Mutating a nanobody against a putative quinol monooxygenase

A tryptophan on a β-strand is the most distinctive residue of this binding site, which also takes in nearby helical residues. The target is a putative quinol monooxygenase from Micromonosporaceae, and the binder is a nanobody. All structures and binding effects described here are predicted by computation rather than measured in a laboratory.

Target sequence: MPSYTVIAHYRTTEADARTVREVLSRHAAASAAEPGCVTFTAHQHADDPTRFVLYEVYADEAAFADHRATPHFRDNIEGIVVPLLLERTWTALSKIEPTAPR

Starting binder: QVQLQESGGGLVQAGGSLRLSCAASGQTSSILSMGWFRQAPGKEREFVALIQLRTGITYYADSVQGRFTISRDNAETTVYLQMNSLKPEDTAVYYCAASEWSEFRGPGFYAYWGQGTQVTVSS

Computed backbone of the complex, before any changes:
Amino acid sequence: MPSYTVIAHYRTTEADARTVREVLSRHAAASAAEPGCVTFTAHQHADDPTRFVLYEVYADEAAFADHRATPHFRDNIEGIVVPLLLERTWTALSKIEPTAPR
Amino acid sequence: QVQLQESGGGLVQAGGSLRLSCAASGQTSSILSMGWFRQAPGKEREFVALIQLRTGITYYADSVQGRFTISRDNAETTVYLQMNSLKPEDTAVYYCAASEWSEFRGPGFYAYWGQGTQVTVSS
Repeated sequence: MPSYTVIAHYRTTEADARTVREVLSRHAAASAAEPGCVTFTAHQHADDPTRFVLYEVYADEAAFADHRATPHFRDNIEGIVVPLLLERTWTALSKIEPTAPR
Repeated sequence: QVQLQESGGGLVQAGGSLRLSCAASGQTSSILSMGWFRQAPGKEREFVALIQLRTGITYYADSVQGRFTISRDNAETTVYLQMNSLKPEDTAVYYCAASEWSEFRGPGFYAYWGQGTQVTVSS
């Protein structure tokens, strides 16, 4: 089954940017430890401290659903980050596998 | 849990106006956008308009641009759809929807839905 990739985009205020950055740092660590999570990295825009991008790879769509059901998702994302956001979007992606080497 | 209640539907002649309301109640702190969808008999539910609750930014389907205006009440998580210059093809059940996301137009991104209100535009 192909992996399930999520790109999430968050925007907050200047006043809340440091808080969002700090929470995303520990959220990324907790999320990367999930059995079904292949990769979880959080990024702040280089030229706009209020904007963040989350790059998330899961074994499958069910593993993404499990991620959203975790205590750390509820506590970090639903409990702290989302109340501070002005904008929140995401895109689901399927990896295009590179051609296998000869 | 979020509950949505629409009101304001009805029968109106072509060229007329209606104003729809949608009140959100319950645990609304995680809702970042609200919008309107409509479904005519035998057709799929289609996007009409959305508003980002914390920025005020709005988006419209091409078919209603310039005729419909979505707006919000800052204090109560209530959104409105002012529908002007109504046409018979606007006849549909109109659904209010709410999302934990800020700007998606697809119905699958909306976790909460009202029961719908009928709008009928006679020629």

Numbering is sequential along each chain, not by an antibody scheme. In the starting model, the binder's CDR3 lies along target residues E87 to W90, the tryptophan in question. CDR2 meets target V82, P83, L85 and L86, while CDR1 touches target R88.

1. Imagine a mutant that differs from the starting binder only by T55Y/W101F. How does its affinity compare? Prediction: lower affinity is expected. In the starting binder, T55 in CDR2 rests on target L86, and W101 in CDR3 covers target R88, T89 and W90. The mutant cannot be placed reliably, so its contacts are unknown, and neither mutation can be blamed alone. Both are dropped.

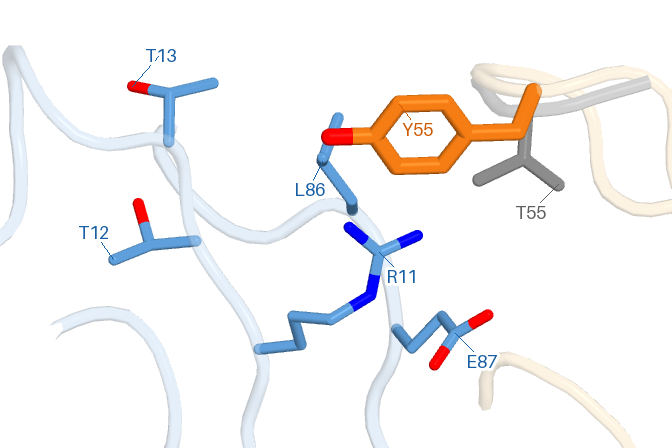
T55Y is overlaid on the earlier pose, with the old side chain gray, the new one orange, and target residues including R11, L86 and E87 blue. The close-ups each come from a single predicted structure, whose polar contacts are dashed; the text counts only contacts that most of the models share.

2. Is the binder worse after L32S/Q52E than the best design so far? Prediction: yes, it is modelled to bind worse. Binder L32 in CDR1 leans against target R88, while Q52 in CDR2 only grazes target L86 and E87. No dependable pose emerges afterward. Serine offers less packing surface and glutamate may repel target E87, but these possibilities are not separated.

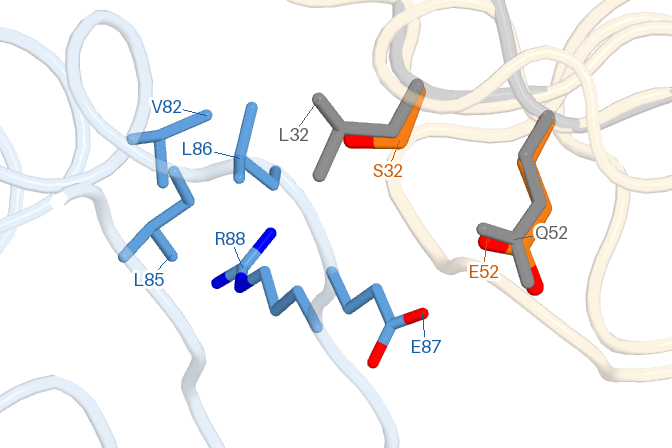
L32S/Q52E is overlaid on the earlier pose beside target L86, E87 and R88.

3. What happens to binding in the S102N mutant? Prediction: it likely goes down. Binder S102 in CDR3 touches target E87 and hydrogen-bonds to the backbone of target R88 through both its own backbone and its side chain. The mutant's position is uncertain, but a longer amide may not fit where the two backbones come so close.

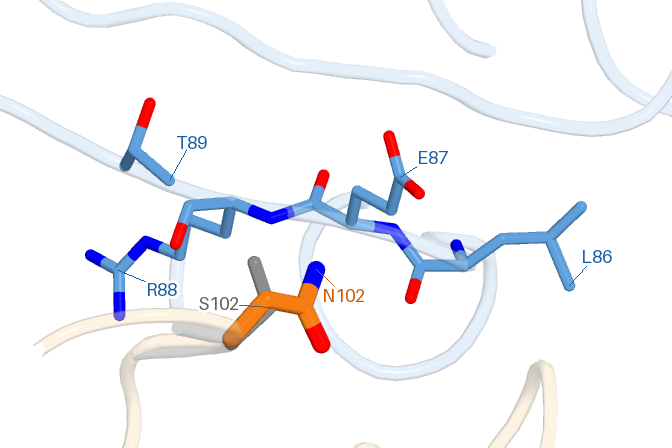
S102N is shown on the earlier pose with target L86 to T89.

4. Is binding better after R54H, or not? Prediction: not better, as computed binding is weaker. Binder R54 in CDR2 hydrogen-bonds to the backbone of target V82, P83 and L85, near the end of a helix, and lies against target P83 and L86. The mutant has no trustworthy pose. The shorter histidine plausibly gives up some of those bonds without compensation here.

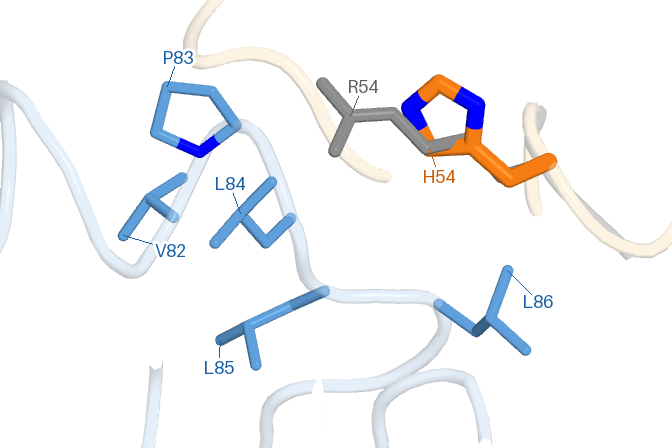
R54H is shown on the earlier pose with target V82 to L86.

5. Which better describes the R54L mutant, stronger or weaker than the best design so far? Prediction: a weaker binder is expected. Leucine might still lie against target L86, but its side chain cannot donate the hydrogen bonds that arginine makes to the target backbone. That explanation is an inference, since the mutant's placement is unresolved.

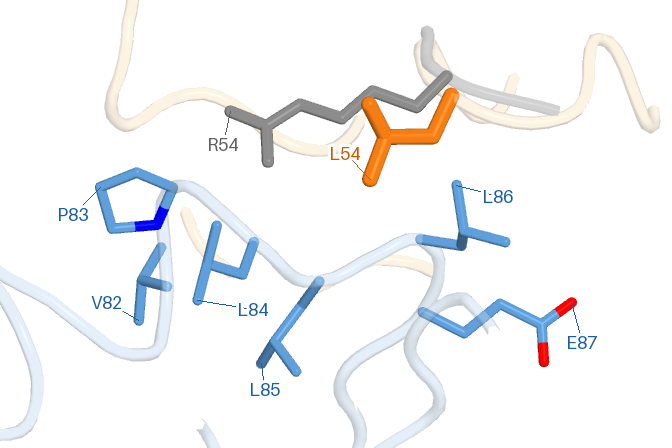
R54L is superimposed on the earlier pose near target V82 to E87.

6. Does R54W/S102E turn this into a better or a worse binder? Prediction: a worse one, as modelled. Both original side chains hydrogen-bond to the target backbone, and no convincing arrangement is found for their replacements. Tryptophan may be awkwardly bulky near target P83, and glutamate would bring negative charge toward target E87. Either could contribute.

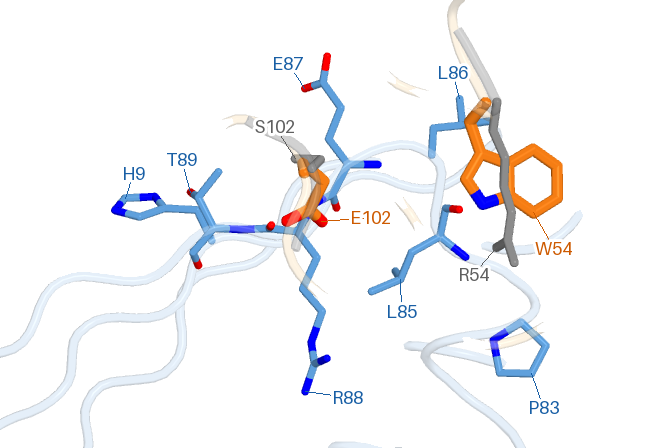
R54W/S102E is overlaid on the earlier pose near target P83 and L85 to T89.

7. Imagine changing the best design so far only by S102H. How does its affinity compare? Prediction: computed affinity is lower. Histidine's contacts cannot be read with confidence, but like asparagine it replaces a small hydroxyl-bearing side chain with something larger. This suggests little room beside the backbone of target R88. The starting binder remains the best design so far.

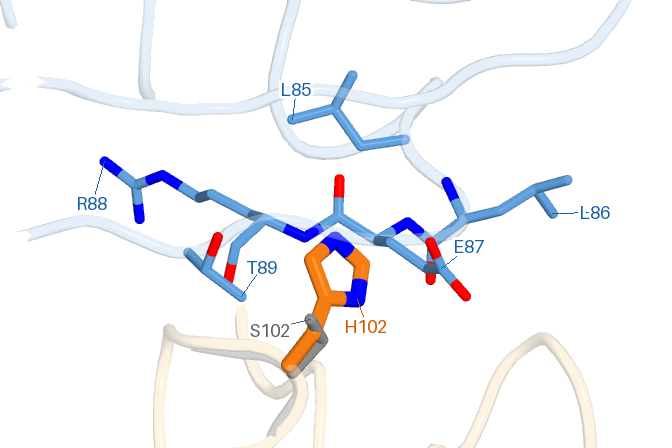
S102H is superimposed on the earlier pose beside target L85 to T89.

8. Is the binder worse after Y110N? Prediction: no, it is expected to bind better. Neither side chain at this CDR3 position keeps a lasting contact with the target, so direct contacts do not explain the gain. Elsewhere, binder P107 settles against target W90 and A92, while binder S102 loses its packing against target E87. The loop may be adjusting to the smaller residue. Y110N is carried forward.

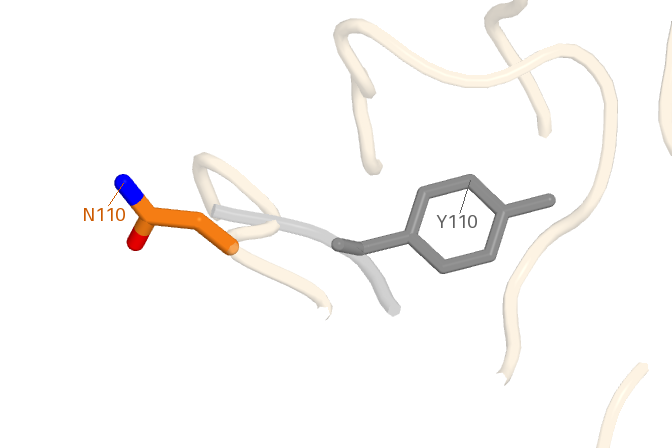
Y110N is shown with the old binder laid onto the new pose and no target residue near enough to draw.

9. What happens to binding when Q52H/R105L is added? Prediction: it likely falls sharply. Beforehand, binder Q52 only brushes target E87, and R105 in CDR3 has no persistent target partner. The mutant yields no reliable pose, and such sparse contacts do not explain so large a loss. The pair is discarded.

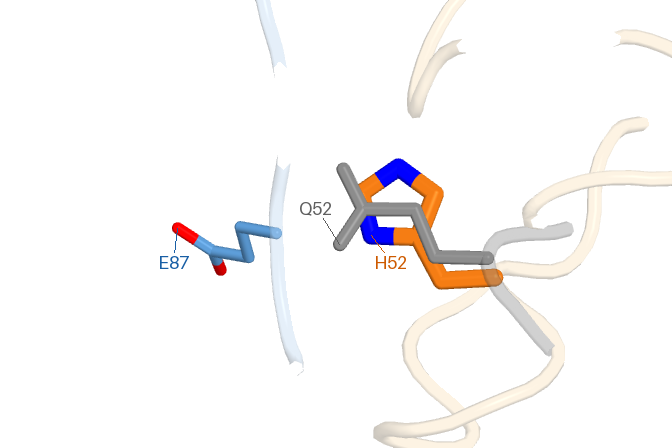
Q52H is shown beside target E87.

10. Is binding better after L32M/W101N, or not? Prediction: yes, modelled binding improves. Binder L32 touches target V82 and R88, whereas the flexible M32 lies across target L85, E87 and R88. Binder N101 gives up tryptophan's broad coverage but still touches target T89 and adds a hydrogen bond to the backbone of target W90. Binder E100 also changes partners, losing an unfavorable approach to target E78 and a backbone hydrogen bond to target R88, while gaining a salt bridge to R88 and a hydrogen bond to W90. Better polar pairing may explain the gain, though neither mutation earns the credit alone. Both are kept.

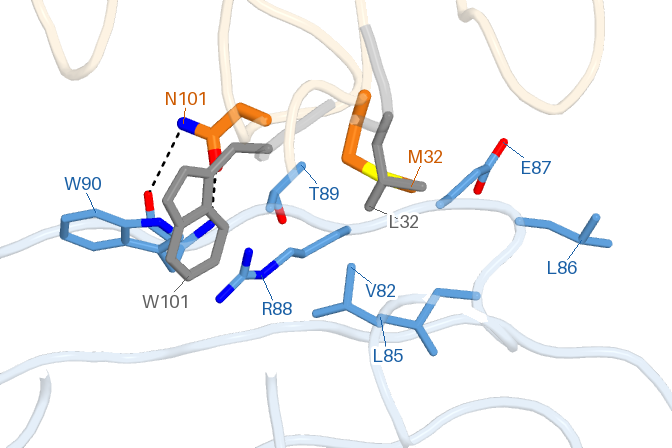
L32M/W101N is shown with target V82 and L85 to W90.

11. Which better describes the T55L mutant, stronger or weaker than the best design so far? Prediction: neither, as its computed binding is about the same. Leucine keeps threonine's contact with target L86 and also reaches target E87. Extra nonpolar surface against a charged residue may simply be worth little. The binder retains T55.

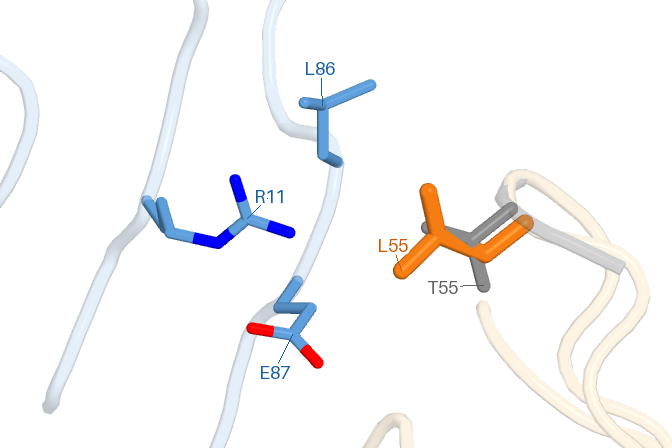
T55L is shown with target R11, L86 and E87.

12. Does S102G/F109M make a better or a worse binder? Prediction: a far worse binder is expected. In the best design so far, S102 bonds to the backbone of target R88, and F109 in CDR3 rests on target T91. The mutant cannot be positioned with confidence. Glycine removes the hydroxyl and may loosen the loop, while methionine lacks the flat aromatic face, so either may be responsible.

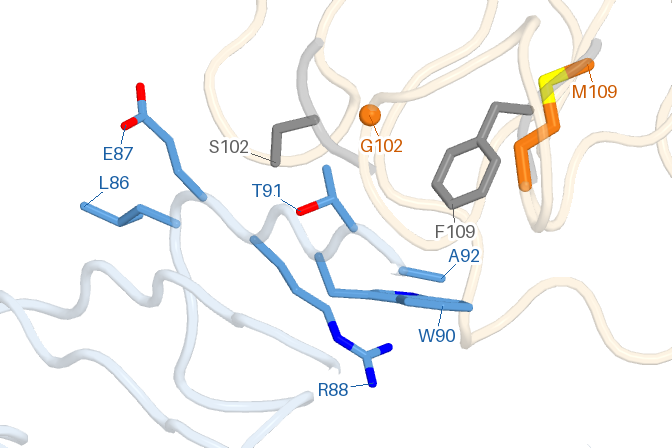
S102G/F109M is overlaid on the earlier pose near target E87, R88, W90 and T91.

13. Imagine a mutant that differs from the best design so far only by S102R/N110Q. How does its affinity compare? Prediction: modelled affinity is much lower. Arginine might seem a good partner for target E87, but it may be too long for the space binder S102 occupies. Binder N110, which by now touches target W90, is lengthened too. With no dependable pose, the cause stays open.

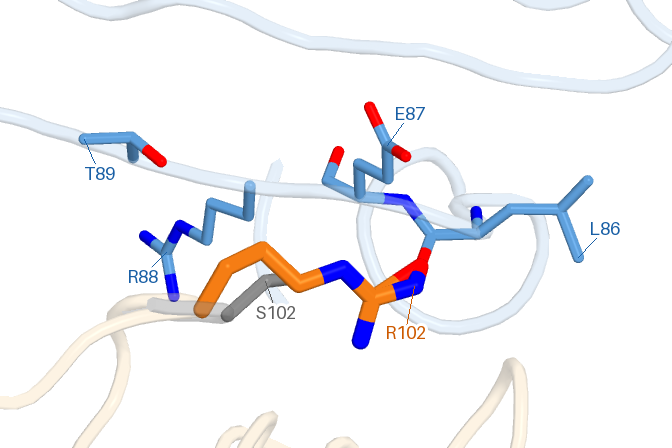
S102R is shown with target L86 to T89.

14. Is the binder worse after S102G/N110S? Prediction: yes, it is computed to bind far worse. Both side chains shrink, removing the hydroxyl that bonds to target R88 and perhaps the contact with target W90, although the new arrangement is uncertain. Glycine at binder position 102 again accompanies a large loss, but again alongside another mutation. The best design so far is unchanged.

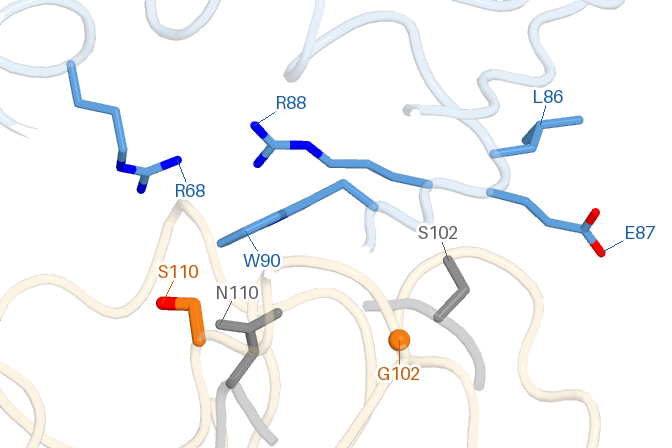
S102G/N110S is superimposed on the earlier pose near target R68, R88 and W90.

15. What happens to binding in the E100D/S102T mutant? Prediction: it likely goes down. Like E100, binder D100 forms salt bridges with target R68 and R88 and a hydrogen bond with target W90, and it also presses against W90. Binder T102 keeps serine's contacts. Binder E103 gains contact with target T89, while binder N110 leaves target W90. These similar contacts do not clearly explain the decline, and neither mutation is kept.

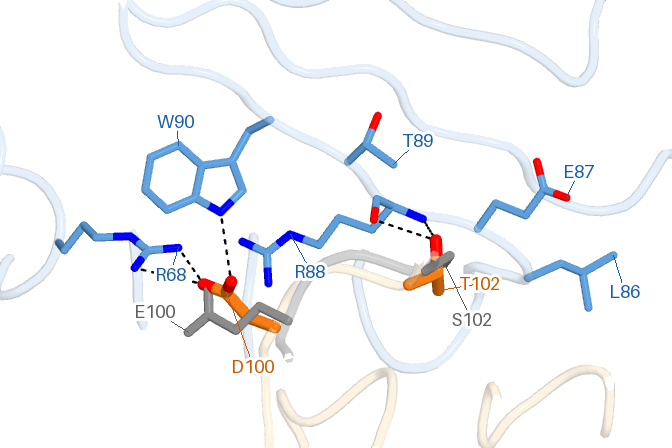
E100D/S102T is shown with target R68 and L86 to W90.

16. Is binding better after S30L/R54H, or not? Prediction: yes, it is expected to be far better. Binder S30 in CDR1 only skims target V82 and R88, but L30 nestles against target F73, E78 and V82. Binder S29 gains a hydrogen bond to target E78, and binder M32 leaves target L85. Binder H54 keeps the bond to the target L85 backbone and the contact with L86, and now rests on V82 instead of bonding to it. Because R54H alone is unfavorable in the starting binder, leucine's cover of a largely nonpolar patch is the likelier source of the gain. However, S30L is never tested alone, and the surrounding binder has changed. Both mutations are kept.

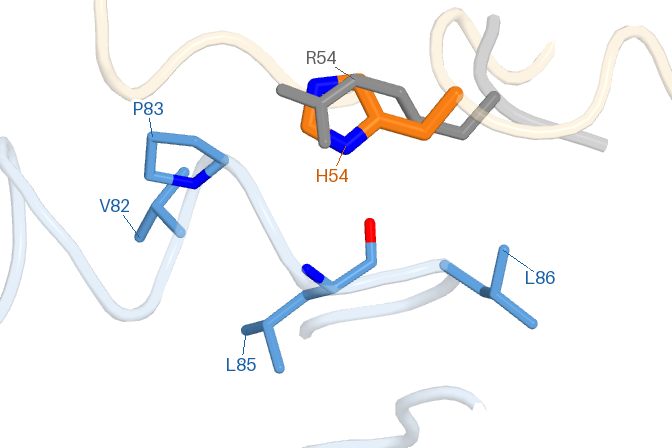
R54H is shown with target V82, P83, L85 and L86.

The best design overall is S30L/L32M/R54H/W101N/Y110N. It is predicted to bind far better than the starting binder, and its interface is modelled with confidence.

Final binder: QVQLQESGGGLVQAGGSLRLSCAASGQTSLIMSMGWFRQAPGKEREFVALIQLHTGITYYADSVQGRFTISRDNAETTVYLQMNSLKPEDTAVYYCAASENSEFRGPGFNAYWGQGTQVTVSS

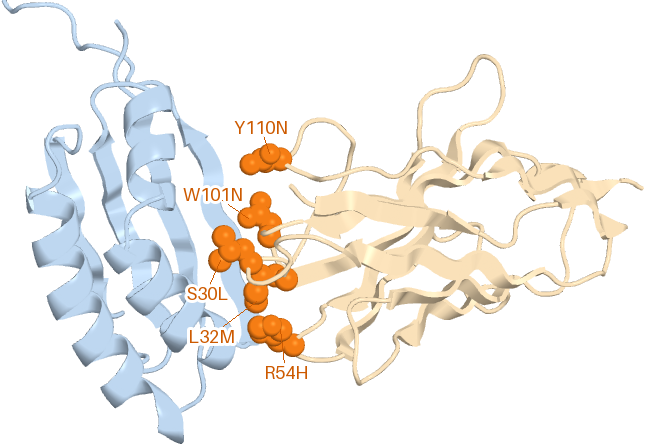
The whole final complex is shown with the target pale blue, the binder pale orange, and side chains that differ from the start as orange spheres.

The predictions favor a binder that pairs closely with the target strand from L86 to W90. Binder position 102 wants serine, small and able to bond to the backbone of target R88. Every mutant replacing it fares worse, though only asparagine and histidine are tested alone. Beside it, the favored design has glutamate at 100 to meet target R68, R88 and W90, and asparagine at 101 to bond to the W90 backbone. At binder position 110, asparagine is preferred to tyrosine.

Around that core, the predictions favor nonpolar side chains in CDR1, with leucine at 30 against target F73 and V82 and methionine at 32 along target E87 and R88, each introduced with a partner mutation. Binder position 54 appears to need a hydrogen-bond donor for the target backbone near L85, with histidine succeeding only in combination, while position 55 accepts threonine or leucine. They argue against bulk or glycine at binder position 102, against leucine at 54 and, more tentatively, against new negative charge near target E87.